Editing an antibody Fv against a DUF11 domain-containing protein

A glycine, with no side chain to shield its backbone, sits between a threonine and a valine in one loop of the target, a DUF11 domain-containing protein from unclassified Actinomycetota. The starting antibody meets this loop and nearby strands.

Target: MATVGLALATAIAAQPVPTADLAIVSNTASAKHAKVGDEVTFTIVATNNGPDAADFNVMWSSDQLQLVSETCDLGISPDTPACEYGTVEPGVTLTTTVVAEVLSTGSKLAIGTGCMVEQTGVINDPNPENNCADATVKIGGKR

Starting design: VH: EVQLQESGPSLVKPSQTLSLTCSVTGDSVTSGYWSWIRKFPGNKLEYMGYIYSDGSTPYHPSLKSRISITRDTSKNQYYLQLNSVTTEDTATYYCASQPPVVWGAGTTVTVSS VL: DIVLTQSPATLSVTPGDSVSLSCRASQSVNFALHWYQQKSHESPRLLIKYALIRESGIPSRFSGSGSGTDFTLSINSVETEDFGMYFCQQFYSIHRTFGGGTKLEIK

Co-folded model of the target and the binder:
């Protein structure tokens, strides 16, 4: 007499890898033209397109501009050059403002780069190319 | 001040389960990231996984069939279980927090028959 | 996995020398890189977070630079307590990895 045995497959449930499309929506300089010693304001708009929440900070750097001051969204005090936003829900948009001074480097172009940096390393970002954006200022004597 | 201290056996036999406890003071295990990291002979470091404030536990794929990280919020502790150990699991095991980044003192575990 | 290659493997110096330690990533990790120090018989200690930012309580002789794939830890005027291992660690990927380390030792 053959007994029908149910094969019990024990699958260890894997935690799903969280997914968040982190994007710099815009990085905008306050001027298209500036002279050495001028201050330029960069406005960096970052968002979590989701679907999952993510921990990130927004960072800014430049080879041709020196950071003077940084203002984070949500009243967070900056840890310059970082605004550490912690956990950000999908659809939330955050604005980071950087005031920077044009350096005497010999370049005709000043570039401010804004990036999102995900803090955990466990978030899958399907579009990592949109995590950074540049804003460009021409250095020279125009009005 | 956040402090972490590992405890558990120093010797485990092959095929057994390695179980370690991290005791936390100065912060709650319900806040931030609570990790297990190991250092092999020869100074190679491996990030094993963590438990996050929402209870999620992302693991490295190479370990995910054998590893479990859990917590007990009433004791303010979190735990590592590593099943089916081999001699290649001999290492110093650290618990670590973020934020702020703080490491425990480490506990050396030898897997030997 | 993202491979972090640290160089040199060993750096022999006299206290007072200034040194630079390199970490190179196999692909861009933005600023998602930490530097750790580990002295003999001690736990690792975070020195530099997000490639650039000195952790609270770390002496100002330590500094970090770089982004993307090439990172540098600089120590200006090495002191005797600085000898030990230095590791970089990326957290850009869910598969966090460490570099192989640089040993800073007395000449």
């Amino acid at each position: 007499m053959a007994t029908v045995g149910l094969a019990l497959a024990t699958a260890i449930a894997a935690q799903p890898v969280p997914t968040a499309d982190l994007a710099i929506v815009s990085n905008t300089a306050s001027a298209k033209h500036a002279k050495v010693g001028d201050e330029v304001t960069f406005t960096i708009v970052a968002t979590n397109n989701g679907p999952d929440a993510a921990d990130f900070n927004v960072m800014w750097s430049s080879d041709q501009l020196q950071l003077v001051s940084e203002t984070c969204d949500l009243g967070i005090s900056p840890d310059t050059p970082a605004c550490e936003y912690g956990t950000v829900e999908p659809g939330v948009t955050l604005t980071t403002t950087v005031v920077a001074e044009v350096l005497s480097t010999g370049s005709k172009l000043a570039i401010g780069t804004g990036c999102m940096v995900e803090q955990t390393g466990v978030i899958n970002d399907p579009n990592p190319e949109n995590n950074c954006a540049d804003a460009t200022v021409k250095i020279g004597g125009k009005r | 001040e956040v402090q972490l201290q590992e405890s558990g056996p120093s010797l485990v036999k092959p095929s057994q389960t390695l179980s370690l406890t991290c005791s936390v003071t100065g912060d709650s295990v319900t806040s931030g990231y609570w990790s297990w990291i190991r250092k092999f002979p020869g100074n190679k470091l491996e990030y094993m996984g963590y438990i996050y404030s929402d209870g999620s536990t992302p693991y490295h794929p190479s370990l995910k069939s054998r590893i479990s990280i859990t917590r007990d919020t009433s004791k303010n502790q979190y735990y590592l279980q590593l099943n089916s150990v081999t001699t290649e699991d001999t290492a110093t095991y650290y618990c670590a927090s973020q934020p702020p980044v703080v490491w425990g003192a480490g506990t050396t575990v030898t897997v030997s028959s | 996995d993202i491979v972090l290659t640290q160089s040199p493997a060993t750096l022999s110096v006299t206290p007072g020398d200034s040194v630079s330690l390199s970490c190179r990533a196999s692909q861009s990790v933005n600023f998602a890189l930490h530097w750790y120090q580990q002295k003999s018989h001690e736990s690792p200690r975070l020195l530099i977070k997000y490639a650039l930012i000195r952790e609270s309580g770390i002496p100002s002789r330590f500094s970090g630079s770089g982004s993307g794939t090439d990172f540098t830890l600089s120590i200006n005027s090495v002191e005797t307590e600085d000898f030990g291992m230095y590791f970089c660690q990326q957290f850009y990927s869910i598969h966090r990895t460490f570099g192989g380390g640089t040993k800073l030792e007395i000449k």

HC and LC mark the antibody's heavy and light chain residues, numbered sequentially along each chain; unmarked residues belong to the target. Every structure here is a computed model, and every outcome is a prediction from it, not a measurement.

What happens when HC Ser56, in CDR-H2, changes to Ala?

Result: The edit is predicted to be neutral. Serine only grazes Gln15 and alanine has no steady contact, so little seems at stake. The starting design remains the current lead.

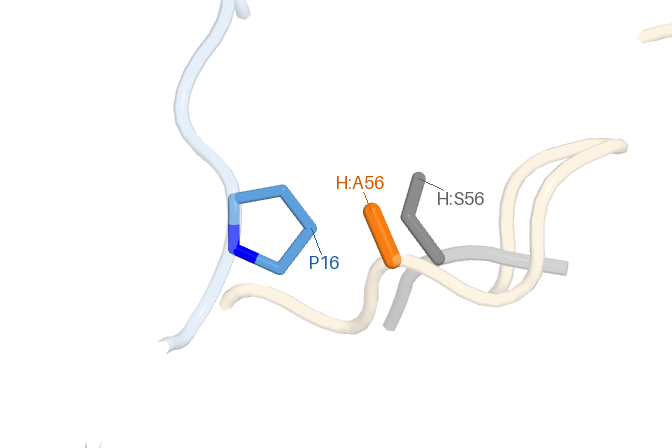
HC Ser56 to Ala near Pro16, with the old side chain gray, the new one orange and target residues blue. Each close-up shows one of several predicted models, with close polar atoms joined by dashes; a bond that most other predictions lack is treated as absent in the text.

How does HC Asp54 to Asn, in the same loop, fare?

Result: This variant is a far better predicted binder and becomes the current lead. Aspartate has no steady contact, whereas asparagine rests against Gln15, perhaps because a neutral amide is easier to bury. HC Tyr52 also gains Thr120 and Val122, though some contacts elsewhere lapse.

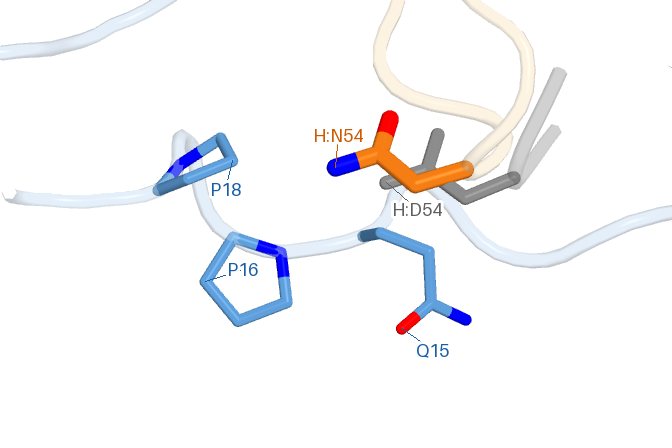
HC Asp54 to Asn, with Gln15, Pro16 and Pro18.

What follows from pairing HC Thr57 to Ile in CDR-H2 with LC Leu52 to Met in CDR-L2?

Result: The pair is far inferior by the score and is dropped. Isoleucine brushes Ile12 and Gln15 where threonine has no steady partner, and methionine keeps leucine's contacts with Met59 and Pro81. The pose shifts and HC Tyr52 loses Thr120, but neither edit can be blamed alone.

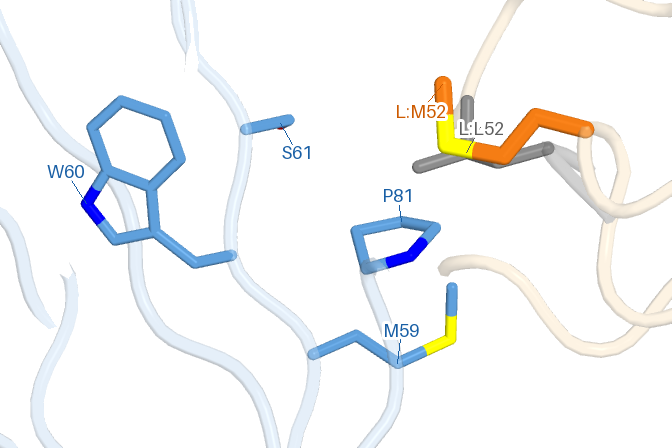
LC Leu52 to Met, with Met59, Trp60, Ser61 and Pro81.

What does HC Ser56 to Ala do now that HC Asn54 is present?

Result: Again the variant is about level by the score, and the current lead stands. Serine skims Gln15 and Val17, while alanine skims only Gln15.

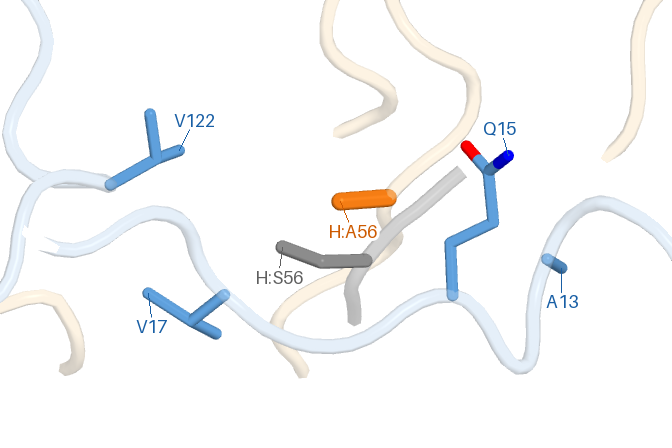
HC Ser56 to Ala, with Ala13, Gln15, Val17 and Val122.

What about LC Asn30 to Leu in CDR-L1 with LC Arg96 to Glu in CDR-L3?

Result: The combination is predicted to be strongly deleterious and is discarded. Asparagine lies against Cys115 and hydrogen-bonds to the Met116 backbone, while leucine makes only glancing contacts. Arginine bonds to the Thr120 backbone, while glutamate finds no steady partner. The pose shifts, and each edit's share is unknown.

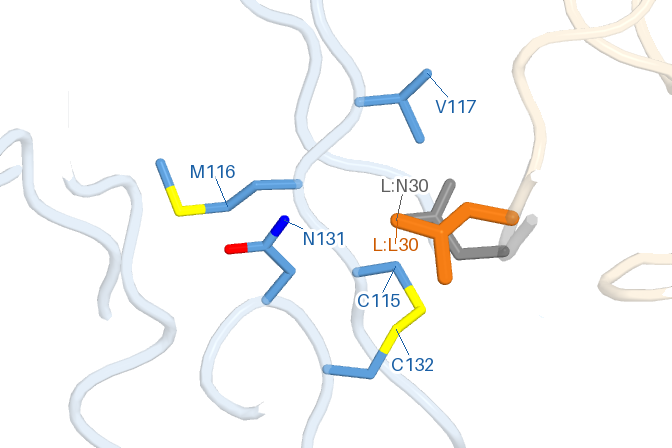
LC Asn30 to Leu, with Cys115, Met116, Asn131 and Cys132.

How does HC Thr57 to Asp compare?

Result: It gives a poorer predicted binder and is not kept. Neither side chain holds the target, so direct contacts do not explain this, although the pose moves and HC Tyr52 loses Val122.

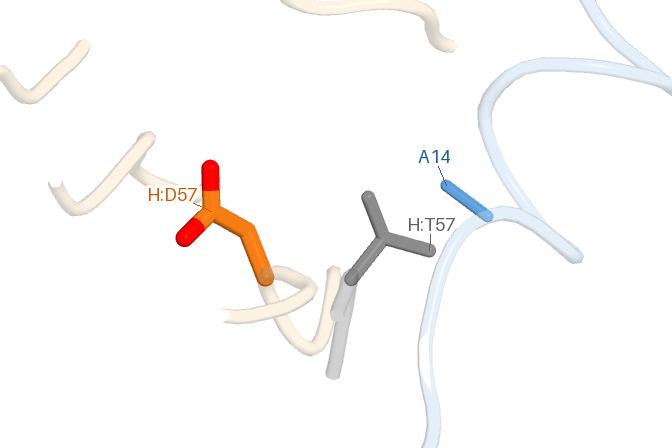
HC Thr57 to Asp, with Ala14.

What if HC Ser56 to Ala accompanies LC Arg96 to Phe?

Result: The variant is superior by the score, and both edits enter the current lead. Alanine settles against Val17, which serine only skims. Phenylalanine trades arginine's bond to the Thr120 backbone for contact with Gly121, whose lack of a side chain may let a ring approach. The alanine edit alone is neutral, which points to phenylalanine or the combination.

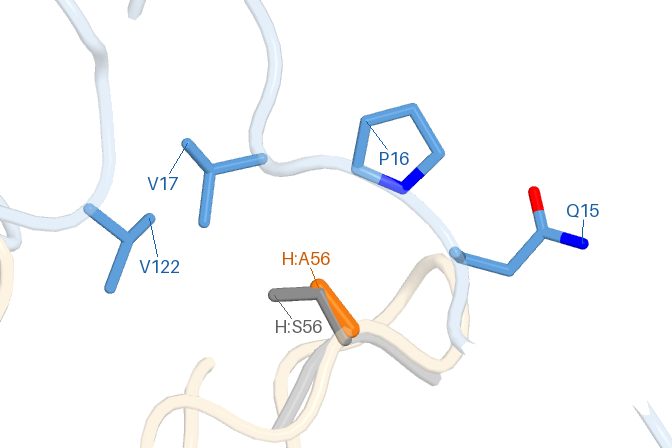
HC Ser56 to Ala, with Gln15, Pro16, Val17 and Val122.

What is the effect of LC Phe96 to Gln?

Result: The edit is predicted to be strongly beneficial and joins the current lead. Glutamine keeps the Gly121 contact and hydrogen-bonds to the backbone of Thr120 and Gly121. Its amide probably satisfies polar groups that a phenyl ring can only cover. HC Tyr50 and HC Gln98 also gain bonds to the backbone of Val122 and Gln119, respectively.

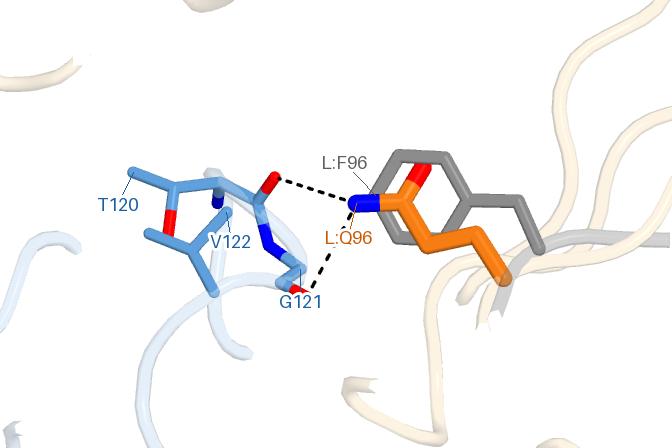
LC Phe96 to Gln, with Thr120, Gly121 and Val122.

How does LC Tyr50 to Leu, in CDR-L2, turn out?

Result: The variant is a far poorer predicted binder, so tyrosine stays. Its ring spans Asn57, Met59, Val117 and Gln119, whereas leucine reaches only Met59 and seems too small for this surface.

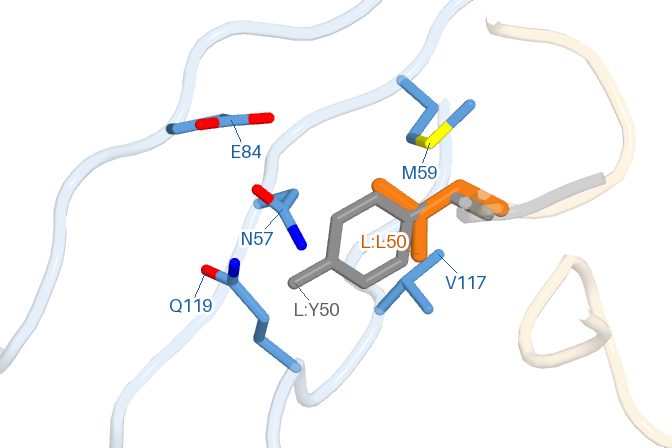
LC Tyr50 to Leu, with Asn57, Met59, Val117 and Gln119.

And LC Tyr50 to Arg?

Result: This too is far inferior by the score and is set aside. Arginine keeps Asn57, Met59 and Val117 and adds a salt bridge to Glu84, but loses Gln119. The bonds from HC Gln98 to Gln119 and LC Gln96 to Gly121 also disappear. Both replacements miss Gln119, suggesting that tyrosine helps seat the target loop.

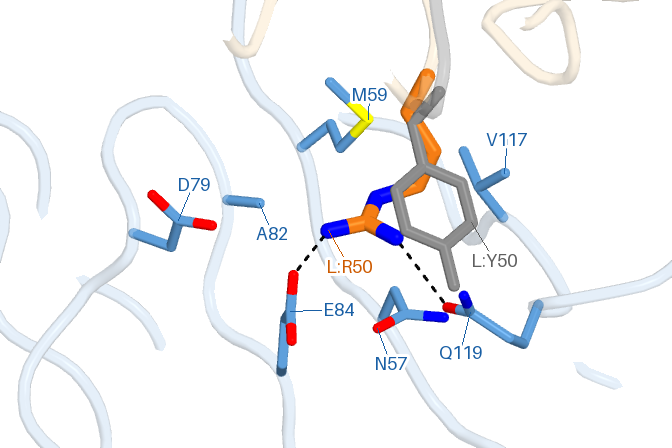
LC Tyr50 to Arg, with Asn57, Met59, Glu84, Val117 and Gln119.

What comes of LC Asn30 to Ala together with LC Phe91 to Gln in CDR-L3?

Result: The pair is predicted to be strongly deleterious and is not carried forward. Alanine keeps Cys115 but loses the bond to the Met116 backbone. Glutamine keeps Gly121 but lacks the ring's contact with Gln119. Either loss could matter.

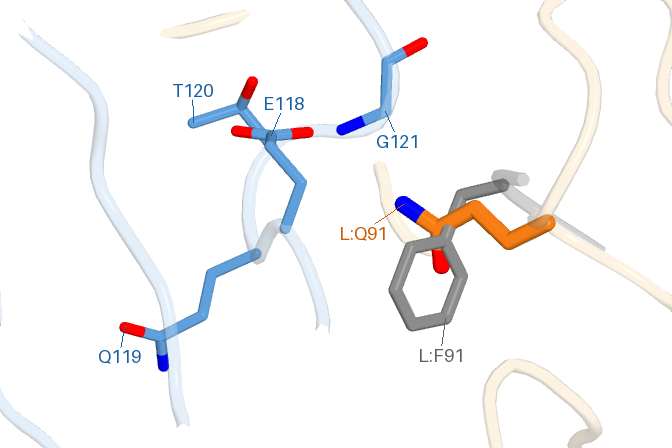
LC Phe91 to Gln, with Glu118, Gln119, Thr120 and Gly121.

How does HC Pro58 to Val, in CDR-H2, fare?

Result: It yields a far poorer predicted binder, and proline stays. Proline sits against Val17, which valine hardly reaches, and HC Tyr52 loses Ile123. The rigid ring may hold CDR-H2 in a useful shape.

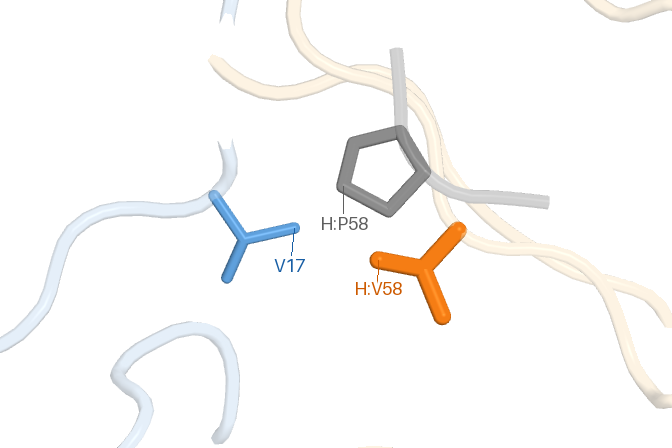
HC Pro58 to Val, with Val17.

What does LC Ile94 to Leu do in CDR-L3?

Result: The edit is predicted to be neutral, leaving the current lead unchanged. Both isomers lie against Val122, Ile123 and Asn124, so the exact branching appears unimportant.

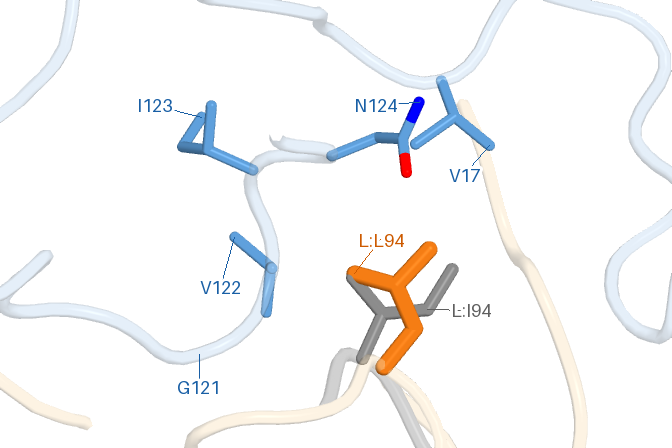
LC Ile94 to Leu, with Val122, Ile123 and Asn124.

What about HC Tyr33 to Asp in CDR-H1 with LC Ser93 to Val in CDR-L3?

Result: The variant is inferior by the score and is dropped. Tyrosine bonds to the Thr120 backbone and covers Thr120 and Val122, while aspartate merely grazes Val122. Serine and valine both just brush Gly121. The contacts suggest a cost to losing tyrosine, but no variant isolates it.

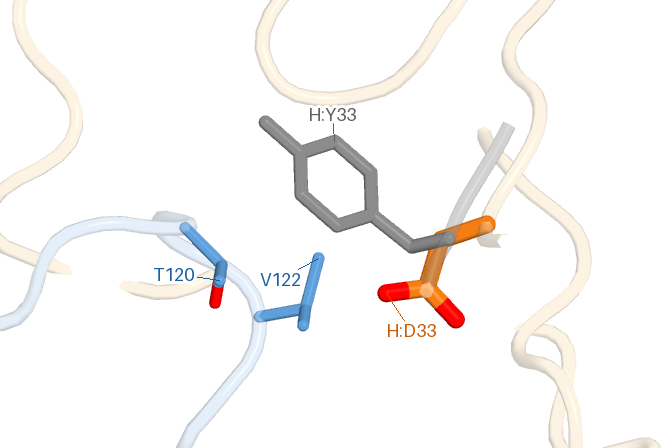
HC Tyr33 to Asp, with Thr120 and Val122.

What happens with LC Phe31 to Ile in CDR-L1 plus LC Tyr92 to Val in CDR-L3?

Result: This is a far poorer predicted binder, and neither edit is kept. Isoleucine retains phenylalanine's contacts with Cys115 and Val117 but not Met59, and valine loses tyrosine's faint touch on Pro128. The pose shifts, and although HC Tyr52 gains Asp55, HC Tyr33 and LC Asn30 lose their bonds to the target backbone. The edits' effects cannot be separated.

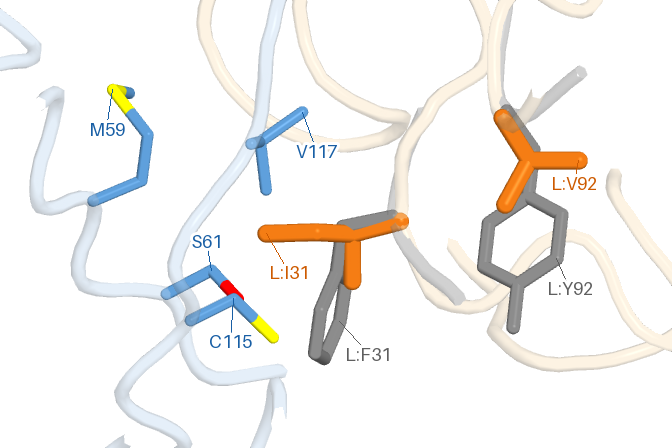
LC Phe31 to Ile and LC Tyr92 to Val, with Met59, Ser61, Cys115 and Val117.

The best design overall carries HC Asp54 to Asn, HC Ser56 to Ala and LC Arg96 to Gln. It is a far better predicted binder than the start, with a confidently modelled interface.

Final design: VH: EVQLQESGPSLVKPSQTLSLTCSVTGDSVTSGYWSWIRKFPGNKLEYMGYIYSNGATPYHPSLKSRISITRDTSKNQYYLQLNSVTTEDTATYYCASQPPVVWGAGTTVTVSS VL: DIVLTQSPATLSVTPGDSVSLSCRASQSVNFALHWYQQKSHESPRLLIKYALIRESGIPSRFSGSGSGTDFTLSINSVETEDFGMYFCQQFYSIHQTFGGGTKLEIK

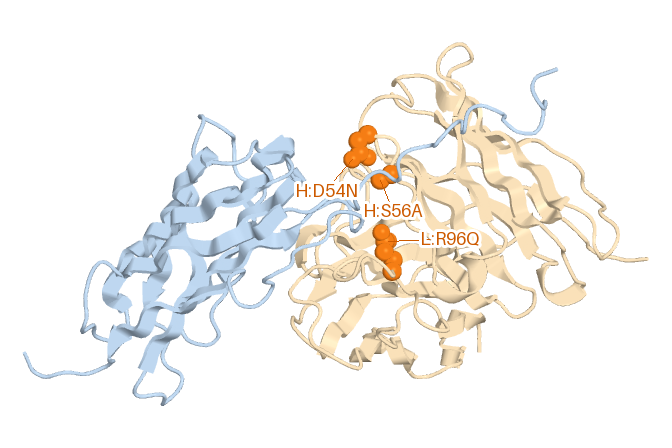
The final complex, with the target pale blue, the binder pale orange and side chains that differ from the start as orange spheres.

The predictions favor a binder that hydrogen-bonds to the target backbone from Gln119 to Val122. Glutamine is the best residue tried at LC position 96, working alongside HC Tyr33, HC Tyr50 and HC Gln98. Around Met59, Val117 and Gln119 they favor aromatic rings, most clearly LC Tyr50; the case for LC Phe31 and LC Phe91, as for HC Tyr33 and the LC Asn30 amide, rests on paired edits. Near Gln15 and Val17 they prefer neutral HC Asn54 and rigid HC Pro58, while LC position 94 accepts isoleucine or leucine and HC position 56 serine or alanine. They disfavor aspartate at HC positions 54 and 57, shrinking the contacting rings, and trading LC Tyr50's broad coverage for a salt bridge.